# Refining a minibinder against a bacterial DUF5675 protein

The target was a bacterial protein of the DUF5675 family, possibly a single domain of it.

Target sequence: MKVLRYERFLKSQYGTFSKVTLFDENKNILANFTGLECIGEPTNESGLKRPIKPSIYAATWIWSANYSPVLKIKIPHVYSDELSKNRLIRIHHGSWLKDTIGCLLLGLCFLYNAQGEIIGIGKTRLAMKKLYELIGENDFIVEVIDAN

Starting binder, 82 residues: MTLQEIFDSMKSFLDYLKKEKGVPENIIIVLEEIGEDTFQDFLDLGKDYSVEDFVKEMKEKGPSDEYDIYYDEFKKYVEENQ

Predicted structure:
Amino acid sequence: MKVLRYERFLKSQYGTFSKVTLFDENKNILANFTGLECIGEPTNESGLKRPIKPSIYAATWIWSANYSPVLKIKIPHVYSDELSKNRLIRIHHGSWLKDTIGCLLLGLCFLYNAQGEIIGIGKTRLAMKKLYELIGENDFIVEVIDAN
Amino acid sequence: MTLQEIFDSMKSFLDYLKKEKGVPENIIIVLEEIGEDTFQDFLDLGKDYSVEDFVKEMKEKGPSDEYDIYYDEFKKYVEENQ
Repeated sequence: MKVLRYERFLKSQYGTFSKVTLFDENKNILANFTGLECIGEPTNESGLKRPIKPSIYAATWIWSANYSPVLKIKIPHVYSDELSKNRLIRIHHGSWLKDTIGCLLLGLCFLYNAQGEIIGIGKTRLAMKKLYELIGENDFIVEVIDAN
Repeated sequence: MTLQEIFDSMKSFLDYLKKEKGVPENIIIVLEEIGEDTFQDFLDLGKDYSVEDFVKEMKEKGPSDEYDIYYDEFKKYVEENQ
């Protein structure tokens, strides 16, 4: 199975930012992306607007009423026995912290303010299309790592 | 103006900011991202939108404060080039 790895490297008032890497079944790098998640202590509990716990998750493609019409594709549903008890976590497009309440956002670049701080991620619709084209509608693995 | 004409004018405005006003590229990239997201949302909704509607949506989607001047300048730019 292919592996999509969110490696969290920066936490700020603007979000939790990741370098994201897609690996094929032989651990070769297929693509690089950028990632954005909520801030705060990781949790599997709903309603707290906090990132999911660092772990290995399964992912499958679903038609999302909110995101799939805009993207013209299915999107990943990220799950495990512990996570799915309380949260419905997806990978979808969005550039800013306010675009997520716990889902994993995916982009192709980082966005910066005038002071040179990372404030968001960009080309997020294109990132979702690229992910879909590289994986197809096959199941895959999502790995989330806190890198310190 | 059509939605496509508004979007084309936004891209022309961003080129003007970069070339004539010397606005940093990282600011231009942010404004372009917001404009592209606004264009795609409006295209999907299939309604007629004014320049004012487009600018309002950009303000709602994007960061505030230091970017507010550029949303207002875009509106003026379109008005001056009609």

The target's site combined a nonpolar patch around W96, L111 and Y112 with the basic residues K72, K98, K123 and R125. The binder met it mainly through helix 2, helped by the end of helix 3 and the following loop.

All structures and binding effects here were computed and would need testing by experiment. Each round altered the best design so far, called the baseline. Substitutions always refer to the binder, and their contact partners to the target.

## Round 1: E33->K, E36->M, E66->Y

E33 lay against L111 and G122 and hydrogen-bonded to the K123 backbone. Both E33 and E36 formed salt bridges with K123, while E66 only grazed N113 to Q115.

The variant was predicted to have far lower affinity than the baseline and could not be placed reliably. Removing both acids and setting a lysine beside K123 plausibly turned attraction into repulsion.

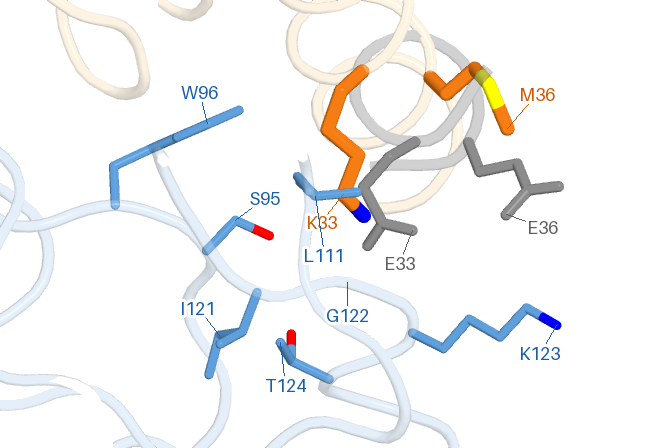
E33->K and E36->M near target L111, G122 and K123, with old side chains gray, new ones orange and target residues blue. Dashes in these pictures mark polar contacts in a single prediction; the text follows the consensus of the predictions, so the two can differ.

## Round 2: K18->Q, K19->N, Q40->L

K18 and K19, in helix 1, had no lasting target contact. Q40, in helix 2, rested against R125.

Modelled engagement intensified greatly, and this became the baseline. L40 still met R125, and binder D37 gained a backbone hydrogen bond to that arginine. Leucine may suit arginine's hydrocarbon stem, and shedding two lysines may suit a basic site, but these effects were not separated.

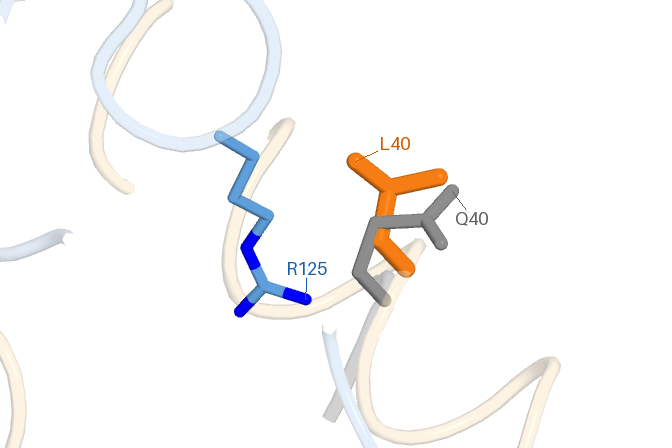
Q40->L beside target R125.

## Round 3: E33->D, G62->S

E33 touched L111, G122 and the K123 backbone. Loop residue G62 made a backbone hydrogen bond to K98.

The model expected binding to rise, and both substitutions were carried forward. D33 and S62 kept those contacts, while D37 lost its new hydrogen bond, so the contacts did not explain the gain.

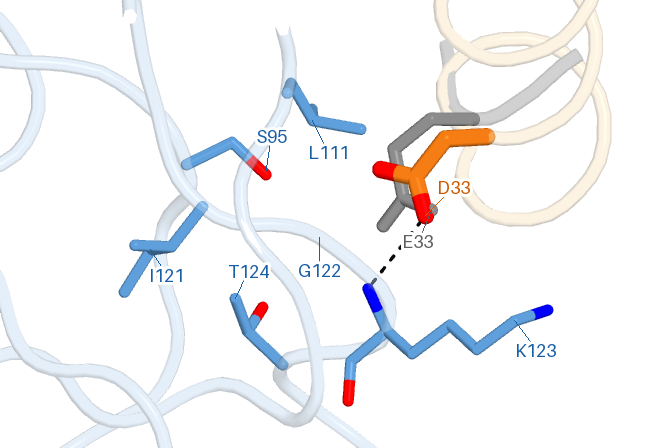
E33->D near target L111, G122 and K123.

## Round 4: I27->V, F39->Y

In helix 2, I27 leaned on A114 and F39 had no persistent partner.

The variant was predicted to bind about as well, and the baseline stayed. The smaller valine still reached A114 and Y39 remained out of contact, consistent with little change.

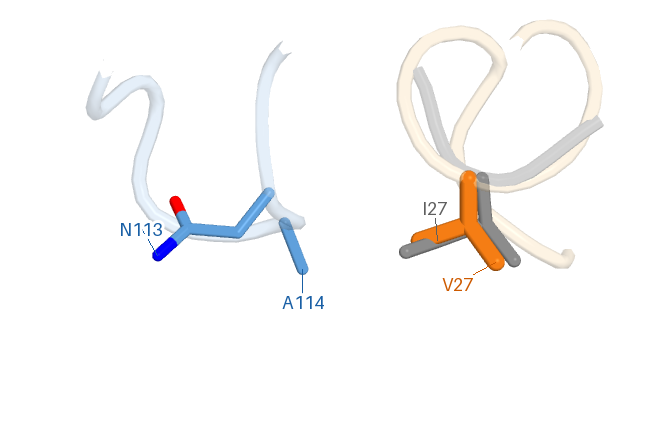
I27->V beside target N113 and A114.

## Round 5: N26->G, Y67->H

N26, early in helix 2, sat against Y112 and hydrogen-bonded to the N113 backbone. Y67, in helix 4, brushed I119.

Set against the baseline, this was a far weaker binder in the model. G26 scarcely reached Y112, H67 lost touch, and the V30–W96 and S62–K98 binder–target contacts disappeared, although binder E66 gained a hydrogen bond to the A114 backbone. Glycine may have both removed an anchor and loosened the helix.

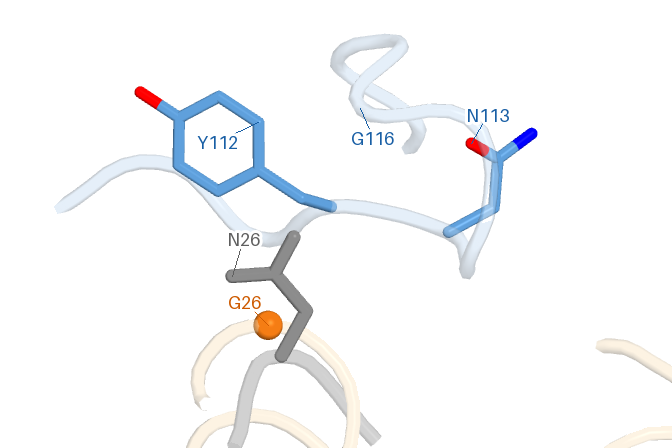
N26->G near target Y112, N113 and G116.

## Round 6: D44->Y, E60->D, S62->Y

D44, in helix 2, formed a salt bridge with K72. E60, in helix 3, and S62 made backbone hydrogen bonds to K98.

These substitutions were predicted to reduce affinity sharply. Y44 met P69 and V70, Y62 met W96 and I119, and binder K61 took up a bond to K98. However, the three original interactions vanished, and binder V30 and P63 left W96. The new rings apparently did not repay what was displaced.

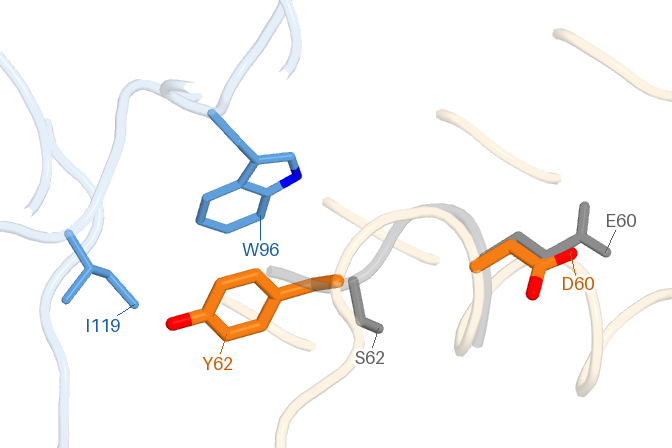
S62->Y and E60->D, with target W96 and I119.

## Round 7: I27->L, D37->N, P63->I

I27 touched A114, D37 in helix 2 paired with R125, and loop residue P63 rested on W96.

Computed engagement faded. I63 reached Y14, W96 and I119, but L27 lost contact and N37 only skimmed S95 and R125. Binder N26 lost its hydrogen bond, and V30 left W96. A broader loop contact seemingly could not offset a looser helix 2.

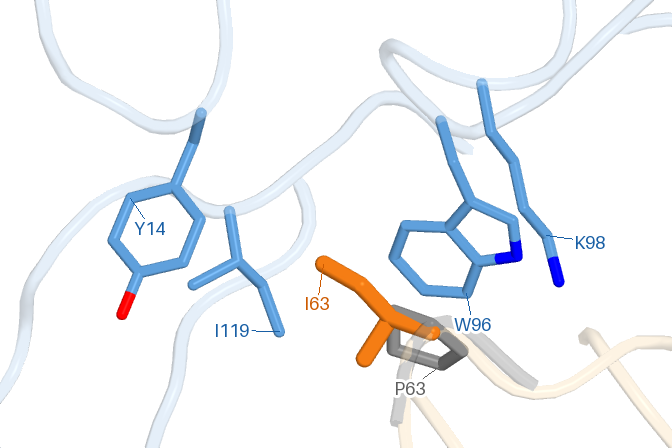
P63->I among target Y14, W96, K98 and I119.

## Round 8: N26->M, E36->Y, D37->W

N26 engaged Y112 and N113, while E36 and D37 paired with K123 and R125.

The model expected binding to fall steeply and found no dependable arrangement. Bulky, uncharged side chains could not supply either salt bridge and may have crowded the interface.

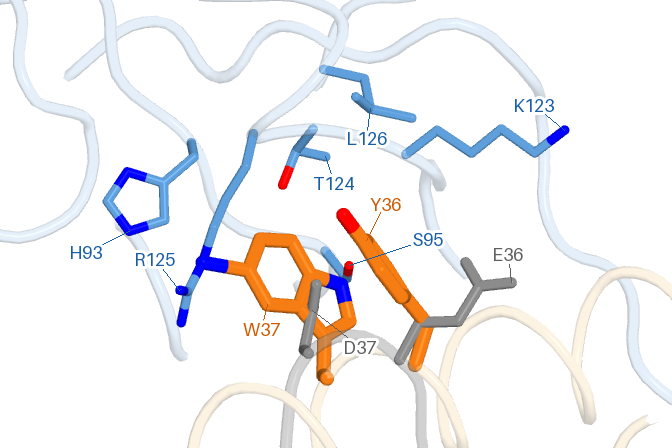
D37->W and E36->Y near target S95, K123 and R125.

## Round 9: E60->W, K61->L, P63->Q

E60 and K61 made backbone hydrogen bonds to K98 and W96, with K61 close to the like-charged R125. P63 touched W96.

The variant was predicted to bind much worse, and its placement was uncertain. Backbone bonds depend on local shape, which replacing the rigid proline and its neighbours may have disturbed.

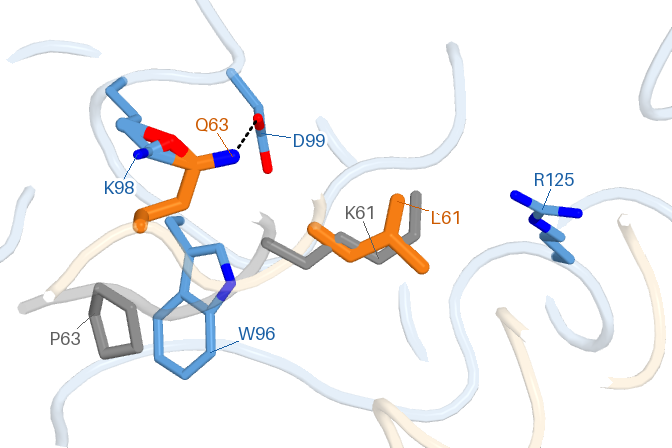
P63->Q and K61->L near target W96, K98 and R125.

## Round 10: D33->M, L40->A, D41->G

D33 contacted L111, G122 and K123. L40 only lightly touched R125 in this comparison, while D41 formed a salt bridge with it.

This was a far weaker predicted binder, with no trustworthy docking position. Losing two acids and putting glycine into helix 2 were both plausible causes.

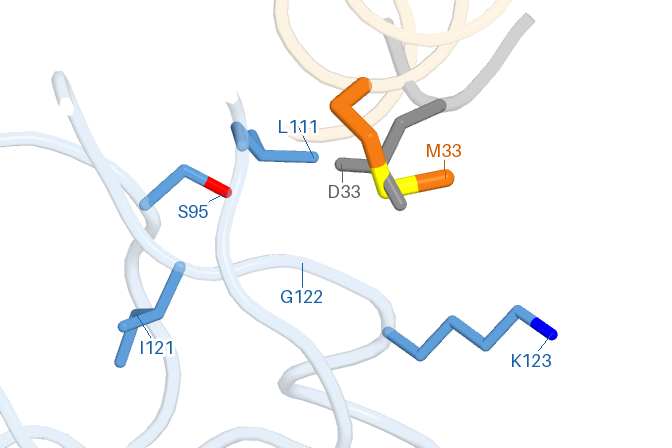
D33->M near target L111, G122 and K123.

## Round 11: D33->W, K61->R, P63->K

D33 sat against L111, G122 and K123. K61 and P63 engaged W96, with K61 near R125.

The changes were predicted to cut affinity severely, leaving the binding mode unresolved. Tryptophan may have fitted poorly, and the added net positive charge probably opposed the basic site.

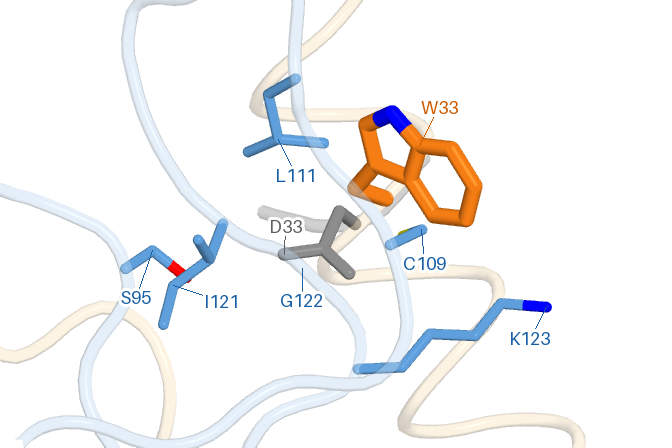
D33->W near target L111, G122 and K123.

## Round 12: D33->N, D41->Q, D44->A

D33 hydrogen-bonded to the K123 backbone, while D41 and D44 paired with R125 and K72.

Engagement likely weakened, according to the model. N33 kept the aspartate's contacts, Q41 hydrogen-bonded to R125, and A44 touched V70. Contact survived but two salt bridges did not, suggesting that charge itself mattered.

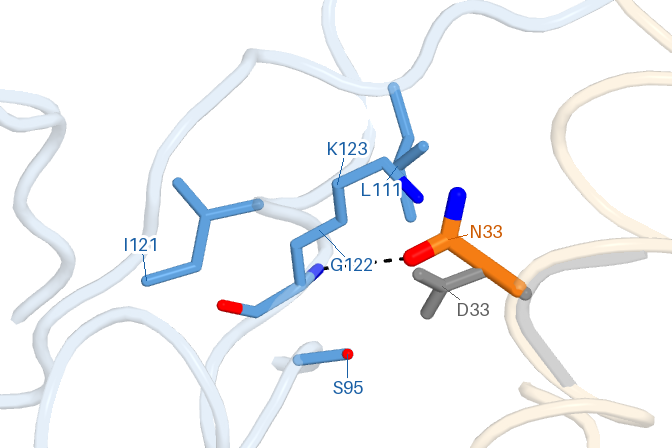
D33->N near target L111, G122 and K123.

## Round 13: F7->Y, P24->N, D44->E

Neither F7 in helix 1 nor P24 in the following loop had a regular partner. D44 paired with K72.

The model expected binding to rise, and this became the baseline. Y7 stayed out of contact, but N24 reached A114. E44 lay against V70 and K72 and formed a salt bridge with K129. Binder D37 and D41 settled against R125, and D41 also met V70. Glutamate's longer reach may have helped, though it was not tested alone.

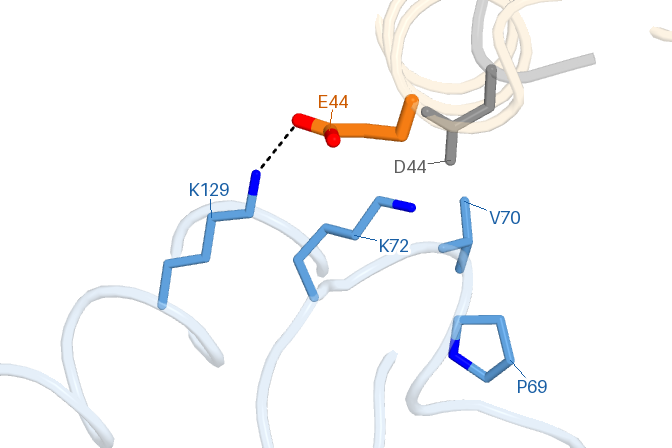
D44->E among target P69, V70, K72 and K129.

## Round 14: N26->H, D33->N, D37->K

N26 and D33 hydrogen-bonded to the N113 and K123 backbones, and D37 paired with R125.

The variant bound far worse in the model. H26 kept Y112 but lost N113, while N33 and K37 hydrogen-bonded to S95. Binder E44 gained a salt bridge to K72, but those of positions 36 and 37 disappeared, as did the V30–W96 and D41–V70 contacts. Reversing the charge facing R125 probably contributed.

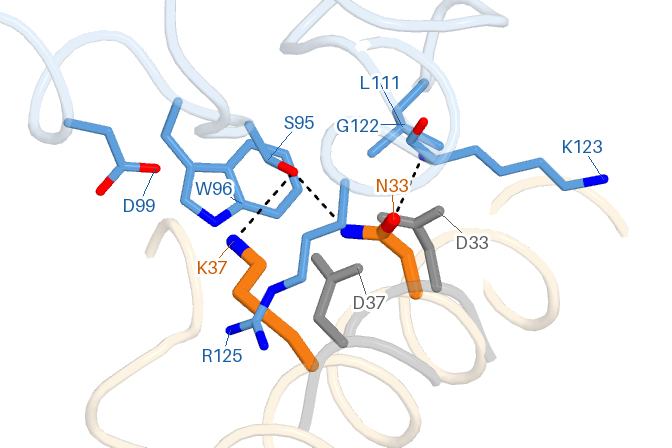
D33->N and D37->K near target S95, K123 and R125.

## Round 15: D37->N, K61->E, Y67->L

D37 paired with R125, K61 bonded to W96 through the backbone, and Y67 grazed I119.

Against the baseline, this was a much weaker predicted binder, and it docked differently. N37 met R125 and K129, E61 met V70 and R125, and L67 had no stable partner. Moving an acid from position 37 to 61 may have favored the shift.

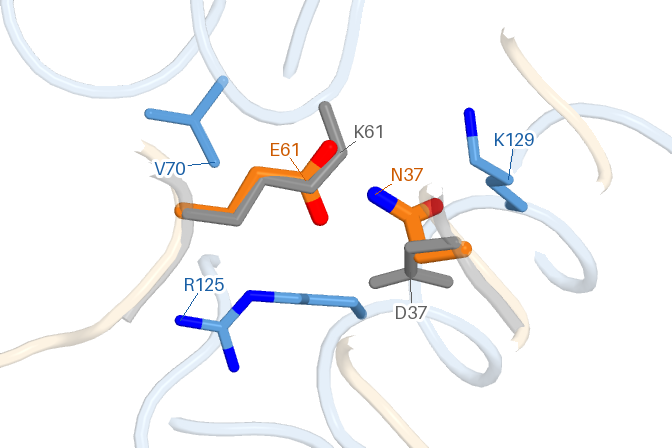
D37->N and K61->E near target V70, R125 and K129, with the old binder overlaid on the new pose.

## Round 16: D33->Y, E36->A, L40->F

D33 touched L111, G122 and K123, E36 paired with K123, and L40 rested against R125.

The substitutions were predicted to reduce affinity. Y33 kept its contacts and added a hydrogen bond to S95, so a ring could fit here, and binder E44 gained a salt bridge to K72. However, A36 and F40 lost their partners, and packing by binder V30, D37 and D41 thinned, probably outweighing those gains.

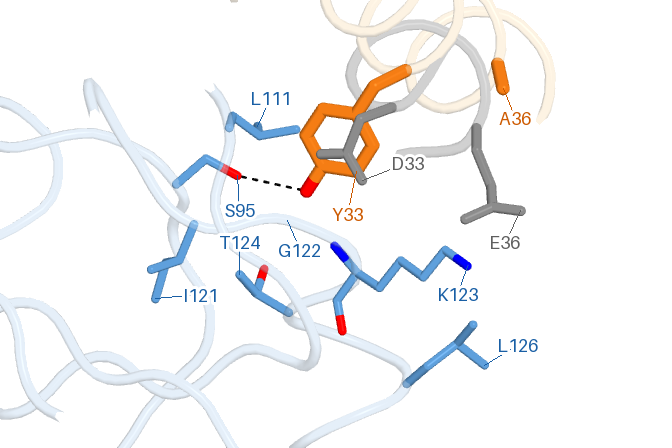
D33->Y and E36->A near target S95, L111 and K123.

## Round 17: N26->D, L40->Q, S62->D

N26 engaged Y112 and N113, L40 touched R125, and S62 made a backbone bond to K98.

Predicted engagement faded drastically, and no convincing complex emerged. Extra negative charge was evidently not enough; aspartate may be costly to bury near Y112 or W96.

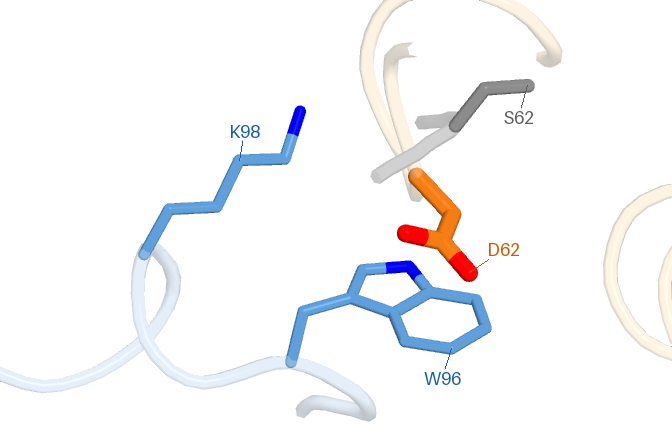
S62->D near target W96 and K98, with the variant overlaid on the baseline's pose.

## Round 18: N24->V, D33->K, D41->S

N24 touched A114, D33 met L111, G122 and K123, and D41 lay against V70 and paired with R125.

The model expected binding to drop heavily and could not settle on a placement. As in round 1, lysine beside K123 came with the loss of another acid, again suggesting a charge mismatch.

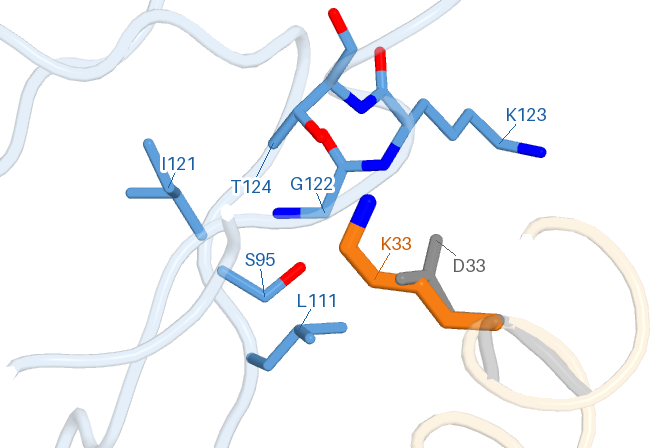
D33->K near target L111, G122 and K123, with the variant overlaid on the baseline's pose.

## The best design

The round 13 design was best overall, with a confidently modelled interface and far stronger predicted binding than the start. It carried F7->Y, K18->Q, K19->N, P24->N, E33->D, Q40->L, D44->E and G62->S.

Final sequence: MTLQEIYDSMKSFLDYLQNEKGVNENIIIVLEDIGEDTFLDFLELGKDYSVEDFVKEMKEKSPSDEYDIYYDEFKKYVEENQ

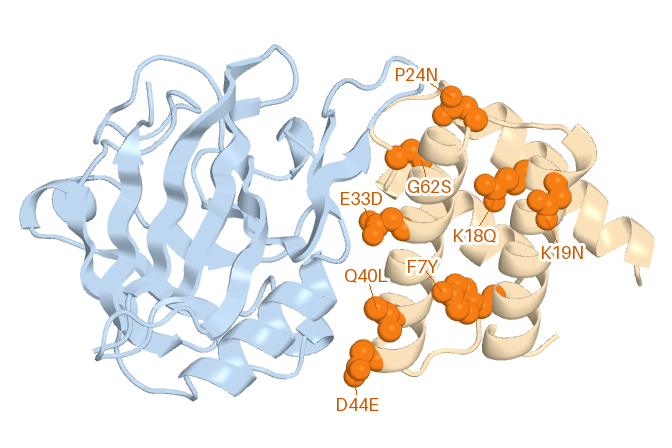
The final complex, with the target pale blue, the binder pale orange and side chains that differ from the start as orange spheres.

## What the target wants

The predictions favored an acidic face on binder helix 2: D33 by the target's K123 backbone, E36 paired with K123, D37 and D41 with R125, and E44 with K129. Among these acids, leucine at 40 appeared to suit R125.

They also favored nonpolar cover for target W96 from binder V30, I34 and P63, with isoleucine or valine at 27 against A114. Asparagine at 26 supplied both packing against Y112 and a hydrogen bond to N113. Binder positions 60 to 62 held W96 and K98 through backbone bonds, with a small, neutral residue preferred at 62.

Because substitutions came in groups, these preferences remain inferences. The predictions argued against neutralizing or reversing the helix 2 acids, replacing N26 or P63, and accepting bulky new contacts at the expense of existing salt bridges and W96 packing.